# Side-chain chemistry of a minibinder against a Pseudomonas MarR regulator

The site on this MarR family winged helix-turn-helix transcriptional regulator poses a mixed chemical problem. Aromatic and aliphatic surfaces lie among basic side chains and exposed backbone, so a binder must cover nonpolar patches while satisfying the polar groups between them.

Target sequence: MLDLKSTTTQQIAMEAFFFGYQAFTAKADEMLARRGLSRVHHRILFFIAKYPGLSMKELLGYLGVSKQALNTPLRQLLEMNLVQSLAAEDDKRKRLLGFTAEGAKLEQALRREQAKLLQRVFNEAGETAVSGWLQVNQTLGHSRQSGTVEG

Starting binder, 72 residues: SSNDLFDDDDEEDRRLYEAQRRELAEALRLRIEAIRSGASSLEIAYREAVAEMQAAKFGNEVVREVLAEVLQ

Predicted structure:
Amino acid sequence: MLDLKSTTTQQIAMEAFFFGYQAFTAKADEMLARRGLSRVHHRILFFIAKYPGLSMKELLGYLGVSKQALNTPLRQLLEMNLVQSLAAEDDKRKRLLGFTAEGAKLEQALRREQAKLLQRVFNEAGETAVSGWLQVNQTLGHSRQSGTVEG
Amino acid sequence: SSNDLFDDDDEEDRRLYEAQRRELAEALRLRIEAIRSGASSLEIAYREAVAEMQAAKFGNEVVREVLAEVLQ
Repeated sequence: MLDLKSTTTQQIAMEAFFFGYQAFTAKADEMLARRGLSRVHHRILFFIAKYPGLSMKELLGYLGVSKQALNTPLRQLLEMNLVQSLAAEDDKRKRLLGFTAEGAKLEQALRREQAKLLQRVFNEAGETAVSGWLQVNQTLGHSRQSGTVEG
Repeated sequence: SSNDLFDDDDEEDRRLYEAQRRELAEALRLRIEAIRSGASSLEIAYREAVAEMQAAKFGNEVVREVLAEVLQ
């Protein structure tokens, strides 16, 4: 039985969270590094997958970065033929982002590796632990979103 | 630059870039200090995670530039 108010329990939780994060990202980082890519590229690929037809302006908003910071990583993905930019049908000045065949394959491979890790960990930890983990992390996500008030 | 995808004359964009670049530099500096001072494995892991999160806002070239500046 854990003491939720204990500083020892809190420290163990922080340690587990940080080492778990590192384990979760490790394989994807290796796959990206072999292509000269990094976590910012993974984040770009993630949002393009999540929001088909994403504009460059929308991408900036989701990433929370400057245009200056996004310029080089996005250009790299375009030049490597992993992402493509197409004019919108209703506004030729509006550029919409999508995958090429090769970009889709890379994003799917990254997602598949992360899913494989989660499946292995979930099988080892068991349903009760996964339920608790989901509850804790979803509570954290809502707290950040609720606590991030304007100003 | 001739390779720019964006118009980079926006003052708000420049301020955001500079602020996030400073945050990366600070995160990298704190990581280095934790390692040099022999901090706990938890503190080093925390500093590494923060630095990686800040670095995820930039491409590798900028991260290498900032790291070099911090190490000077």

All structures here are computed, and effects on binding are inferred from them rather than measured. Each round mutates the best design so far, called the reference. Mutated positions belong to the binder, and the residues they contact belong to the target.

## Helix 2 and the flanking loops

Round 1 combines N3L, E48Q and A56V. Asn3 grazes target Asn71 and Arg75, Glu48 grazes Gln22, and Ala56 makes a backbone hydrogen bond with Arg43. Modeling suggests that the binder loses affinity. Val56 keeps that bond and adds packing against Arg39 and Arg43, while the other two positions lose marginal contacts. The cause is unclear, and the starting design remains the reference.

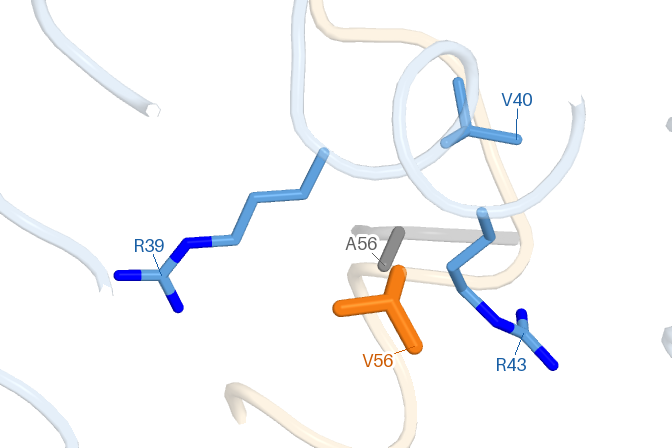
A56V beside target Arg39, Val40 and Arg43, with the old side chain gray, the new one orange and target residues blue. Each close-up shows one of several predicted models, with close polar atoms joined by dashes; the text follows the consensus of the predictions, so the two can differ.

Round 2 tests F6I, Q20I and F58V. Phe6 rests against target Met56, Lys67, Leu70 and Asn71, Gln20 hydrogen-bonds to the Gly64 backbone, and Phe58 lies on Ala69. Predicted engagement drops sharply, and no reliable complex emerges. Removing two rings and a hydrogen bond together may be too costly.

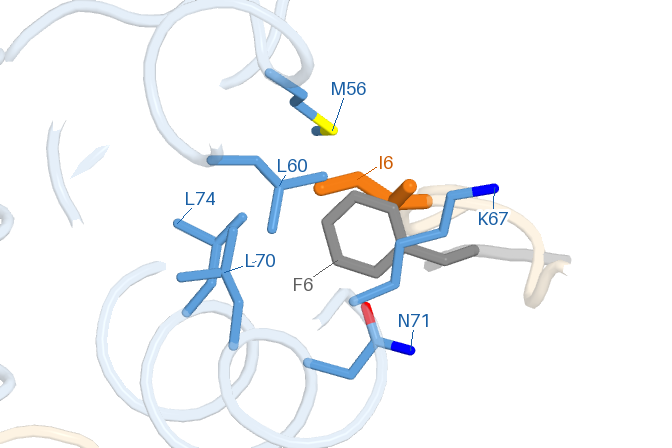
F6I among target Met56, Leu60, Lys67, Leu70, Asn71 and Leu74.

Round 3 makes A56S alone, at the backbone contact with target Arg43. Computed affinity holds steady, and the reference stands. Serine preserves the hydrogen bond, as expected for a small substitution at a main-chain contact.

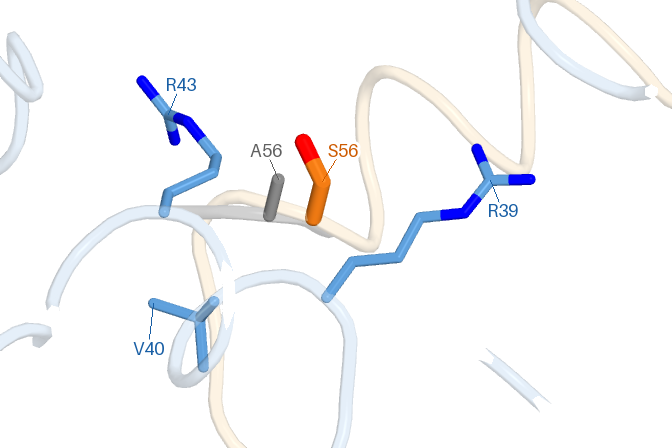
A56S near target Arg39, Val40 and Arg43.

## Contacts along target residues 64 to 78

Round 4 introduces L16M, Q20D and E52D. Leu16 touches target Ser66, Gln20 bonds to Gly64, and Glu52 pairs with Arg39. Incorporating these mutations is predicted to leave affinity essentially unaltered, so none is kept. Met16 also reaches Val65, Asp20 loses the hydrogen bond, and Asp52 retains the salt bridge. Small gains and losses may cancel.

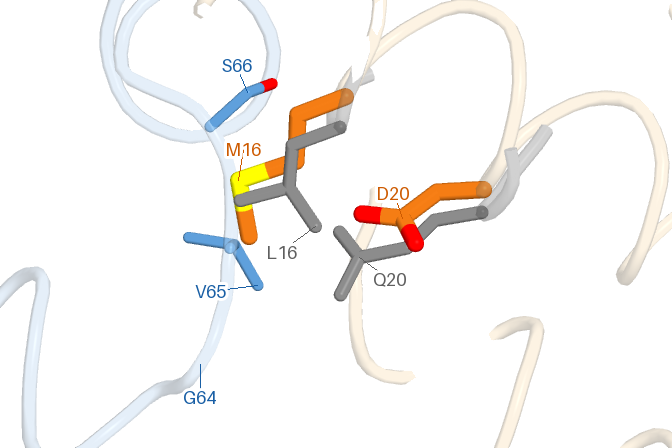
L16M and Q20D opposite target Gly64, Val65 and Ser66.

In round 5, D4F replaces an aspartate that hydrogen-bonds to target Asn71. Modeling suggests that the binder retains its affinity, and the reference is unchanged. Phe4 lies against Lys67 and Asn71, while binder Asp10 loses its salt bridge to Lys67, apparently an even trade.

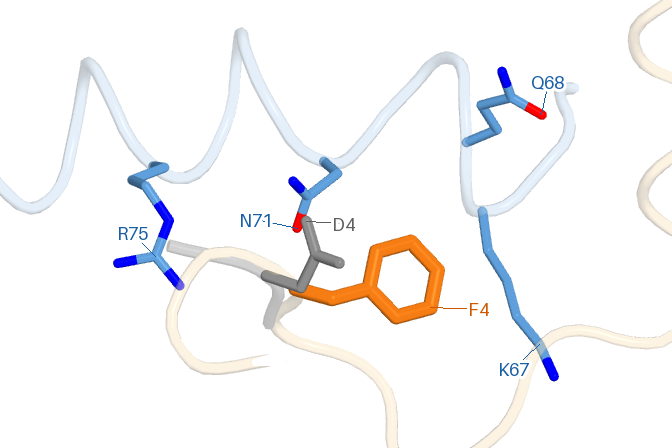
D4F with target Lys67, Gln68, Asn71 and Arg75.

Round 6 applies D4N, L5F and D13W. Asp4 and the Leu5 backbone bond to target Asn71, and Leu5 covers Leu74, Arg75 and Leu78. Asp13 sits against Ser66 and Lys67 and bonds to the backbone of Lys67 and Gln68. Predicted engagement is greatly reduced, with no dependable binding mode. Tryptophan cannot accept hydrogen bonds as aspartate does, although the other mutations may contribute.

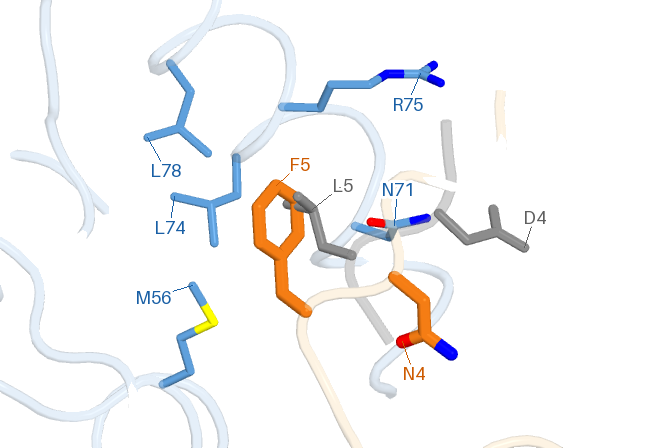
L5F and D4N near target Asn71, Leu74, Arg75 and Leu78.

## Helix 2 and the target's aromatic patch

Round 7 makes A49F, where alanine has no consistent target contact. Predicted affinity rises, and this design becomes the reference. Phe49 packs against target Phe17, Phe18 and Tyr21, and binder Leu42 now reaches Phe18 too. The ring probably buries aromatic surface that a methyl group leaves uncovered.

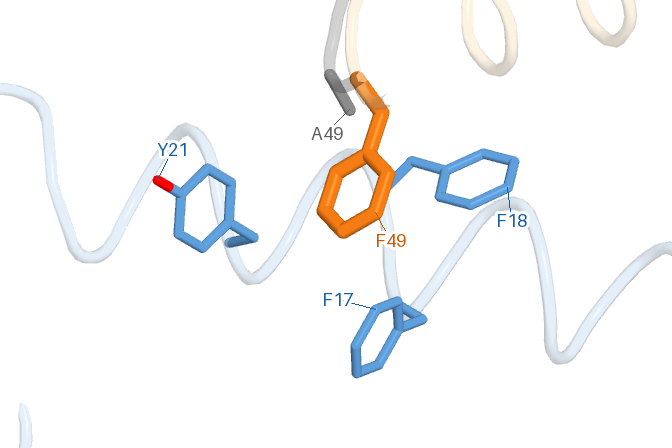
A49F facing target Phe17, Phe18 and Tyr21.

Round 8 adds D9L, L42F and E48Q. Asp9 has no stable partner, Leu42 touches target Gln11, Glu15 and Phe18, and Glu48 skims Gln22. Incorporating the three is expected to boost affinity, and all enter the reference. Leu9 packs on Lys67, Phe42 exchanges Phe18 for Met14, and Gln48 remains peripheral. Added nonpolar burial plausibly outweighs the lost salt bridge between binder Asp10 and target Lys67, but individual contributions are unresolved.

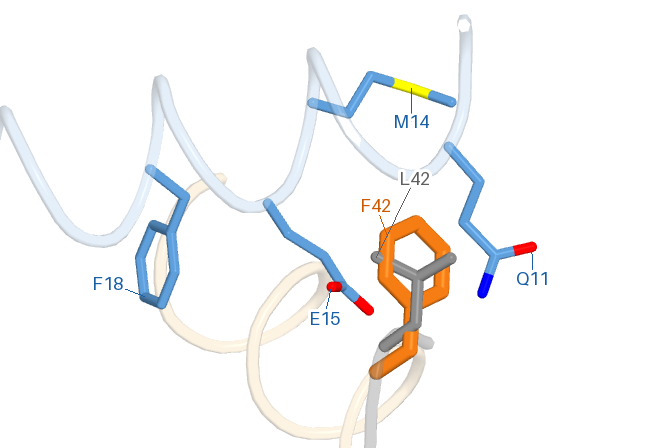
L42F with target Gln11, Met14, Glu15 and Phe18.

Round 9 brings D13Y, F42K and M53Y. Asp13 holds the target backbone at Lys67 and Gln68, Phe42 covers Gln11, Met14 and Glu15, and Met53 touches Tyr21. Modeling suggests a severe loss of affinity, and the binder cannot be placed with confidence. Losing both the carboxylate and the Phe42 ring could disrupt two separate patches.

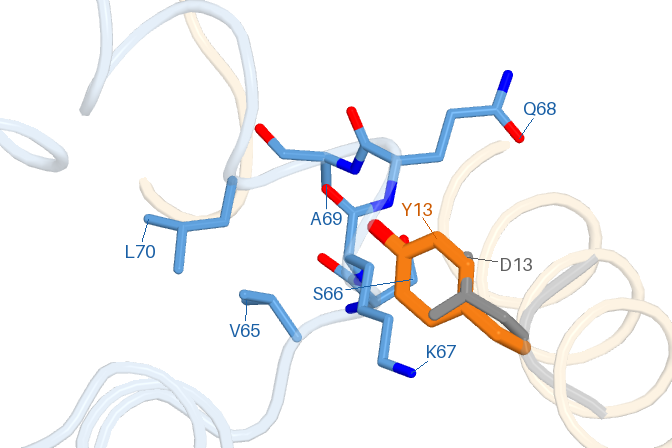
D13Y overlaid on the reference pose, beside target residues Val65 to Leu70.

Round 10 combines F6Y, F42V and F49R. Phe6 contacts target Met56, Leu60, Lys67, Leu70 and Asn71, while Phe42 and Phe49 cover the stretch from Gln11 to Tyr21. Computed engagement falls far below the reference. Tyr6 keeps only Met56, Val42 keeps only Glu15, and Arg49 loses Phe17 and approaches Arg39. Reduced packing and charge repulsion probably compound each other.

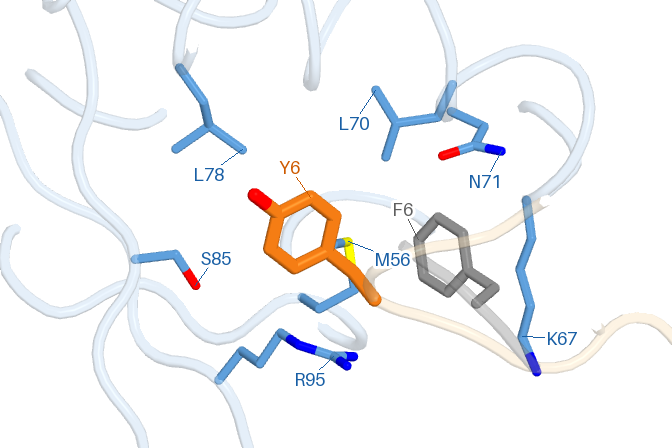
F6Y with target Met56, Lys67, Leu70, Asn71 and neighboring residues.

## The binder's N-terminal loop and helix 1

Round 11 introduces L5P, D7P and A56S. Leu5 bonds through its backbone to target Asn71 and covers Leu74, Arg75 and Leu78, Asp7 has no steady contact, and Ala56 bonds to Arg43. Predicted affinity rises, and the variant becomes the reference. Pro5 packs on Asn71, Leu74 and Arg75, Phe6 takes over the backbone bond to Asn71, and Leu9 reaches Gln68. Pro7 has no target partner, and Ser56 keeps the Arg43 bond. Because A56S alone is neutral in round 3, the prolines may help by ordering the loop, despite the loss of two polar contacts elsewhere.

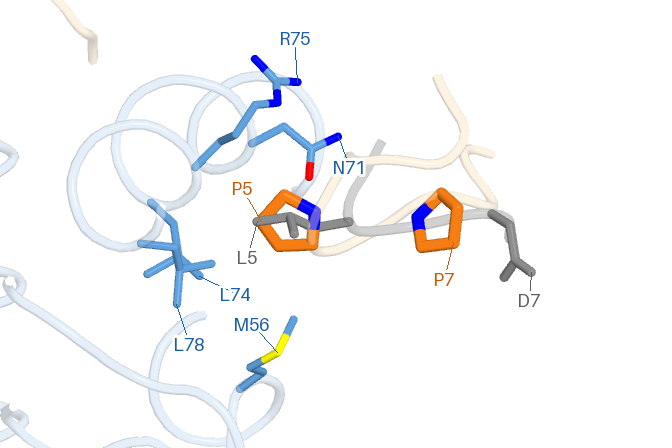
L5P and D7P near target Asn71, Leu74, Arg75 and Leu78.

Round 12 tests R14M, Y17K and Y46N. Arg14 brushes target Gln68, Tyr17 rests on Gln68 and Ala69, and Tyr46 meets Phe18. Together they are predicted to reduce affinity steeply, leaving no credible pose. The loss of two packing rings is a likely cause.

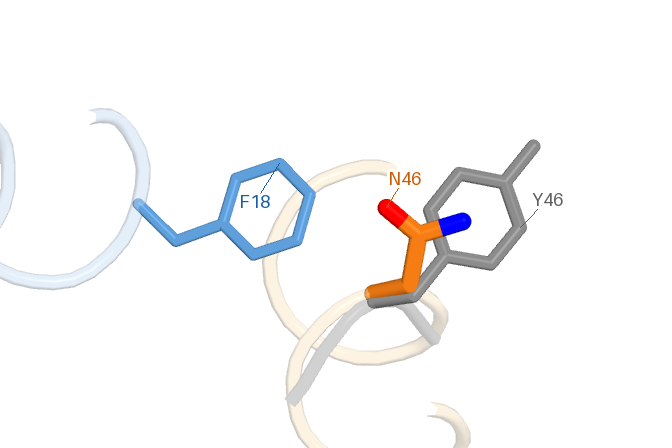
Y46N overlaid on the reference pose, next to target Phe18.

Round 13 applies D13E, A45F and K57E. Asp13 bonds to the target backbone at Lys67 and Gln68, Ala45 touches Phe19, and Lys57 touches Val65. Modeling suggests a large loss of affinity, without a well-defined complex. Glutamate may be too long for the backbone bonds, or Phe45 too bulky for its space.

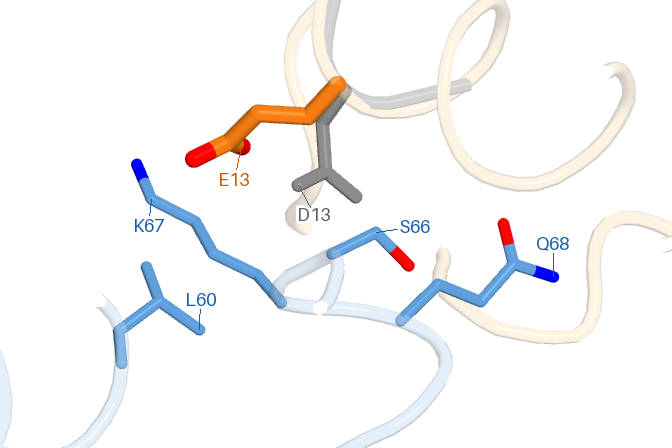
D13E overlaid on the reference pose, with target Leu60, Ser66, Lys67 and Gln68.

Round 14 makes P5L, P7D and K57Y. Pro5 lies on target Asn71, Leu74 and Arg75, Pro7 contacts no target residue, and Lys57 meets Val65. Predicted engagement is much reduced. Leu5 recovers its original contacts and Tyr57 still touches Val65, but Phe6 loses its backbone bond to Asn71 and Asp4 its salt bridge to Arg75. This fits a structural role for the prolines, though K57Y could share responsibility.

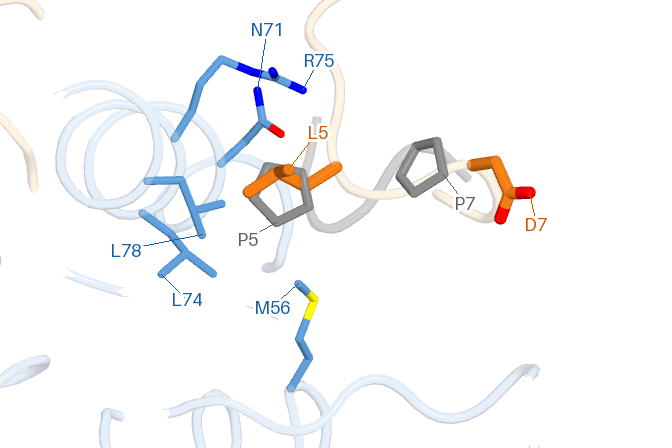
P5L and P7D near target Asn71, Leu74, Arg75 and Leu78.

## Polar groups beside the nonpolar patches

Round 15 combines L9D, F49Y and E52K. Leu9 packs on target Lys67 and Gln68, Phe49 on Phe17 and Phe18, and Glu52 bonds to Gln22 and Arg39. Computed affinity falls sharply, and the binding mode becomes uncertain. Lysine would turn attraction to Arg39 into repulsion, while the other mutations add polarity at packing positions.

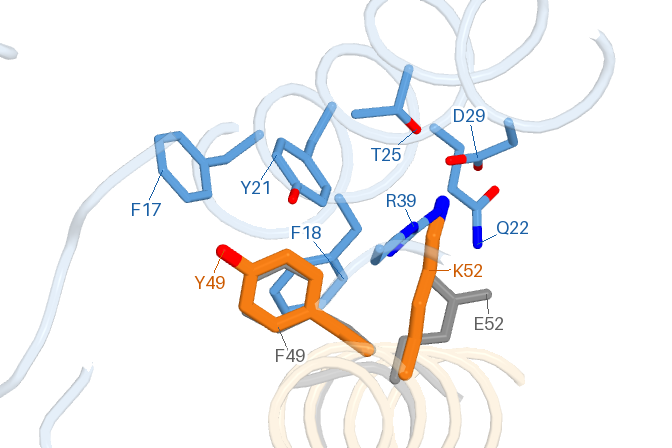
F49Y and E52K overlaid on the reference pose, with target Phe17, Phe18, Tyr21, Gln22 and Arg39.

Round 16 introduces F6Y, Y46W and E61R. Phe6 occupies the patch around target Met56 and Leu70, Tyr46 touches Phe18, and Glu61 has no regular partner. Incorporating them is expected to reduce affinity. Here Tyr6 keeps its packing, reaches Leu74 and bonds to the Met56 backbone. Trp46, like Arg61, makes no lasting contact, so the loss may originate at position 46.

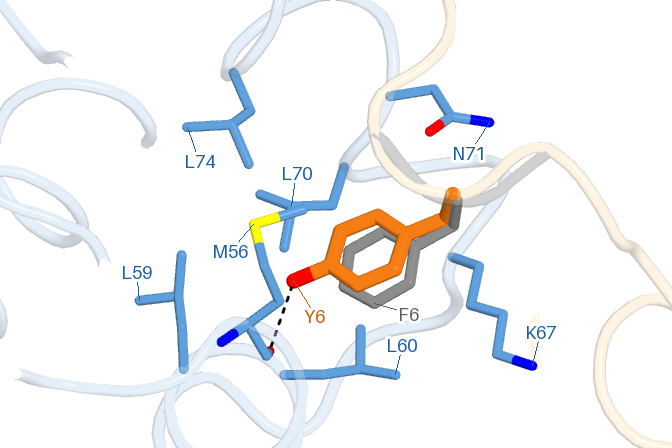
F6Y among target Met56, Leu59, Leu60, Lys67, Leu70, Asn71 and Leu74.

Round 17 makes D13L alone, replacing the aspartate bonded to the backbone of target Lys67 and Gln68. Modeling suggests that affinity collapses, with no trustworthy pose. Leucine is similar in size but cannot hydrogen-bond through its side chain. Aspartate probably caps the target helix beginning here, a role consistent with the losses in the variants carrying tryptophan, tyrosine or glutamate.

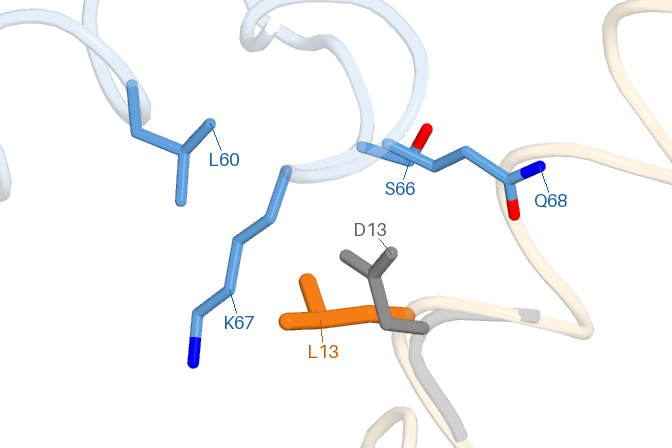
D13L overlaid on the reference pose, with target Leu60, Ser66, Lys67 and Gln68.

Round 18 tests L9Q, E52V and F58S. Leu9 covers target Lys67 and Gln68, Glu52 engages Gln22 and Arg39, and Phe58 rests on Ala69. Predicted engagement is far lower, and no convincing complex forms. Losing a salt bridge along with two nonpolar side chains is a plausible explanation.

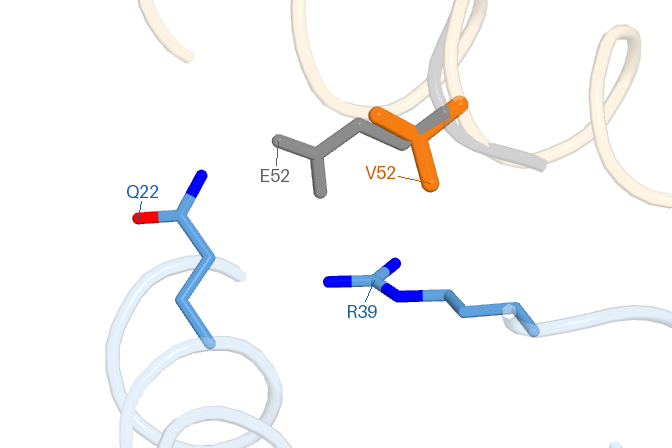
E52V overlaid on the reference pose, beside target Gln22 and Arg39.

## What the predictions favor

The best design comes from round 11 and carries L5P, D7P, D9L, L42F, E48Q, A49F and A56S. Its interface is confidently modeled, and its predicted binding far exceeds that of the starting design.

Final binder: SSNDPFPDLDEEDRRLYEAQRRELAEALRLRIEAIRSGASSFEIAYRQFVAEMQASKFGNEVVREVLAEVLQ

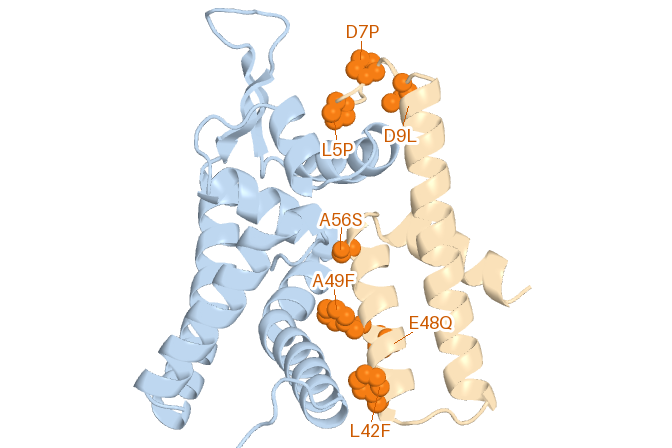
The final complex, with the target pale blue, the binder pale orange and side chains that differ from the start as orange spheres.

Single mutations give the firmest guidance. The predictions favor aspartate at binder position 13, facing the target backbone at Lys67 and Gln68, and phenylalanine at 49, against target Phe17 and Phe18. Position 56 accepts alanine or serine.

Combined mutations suggest retaining the binder's prolines at 5 and 7, leucine at 9, rings at 6, 17, 42, 46 and 58, and an acidic residue at 52 opposite target Arg39. The models disfavor replacing Asp13, shrinking those rings, and placing positive charge near target Arg39. Extra bulk appears useful where it reaches uncovered nonpolar surface, but additional contacts alone do not ensure stronger predicted binding.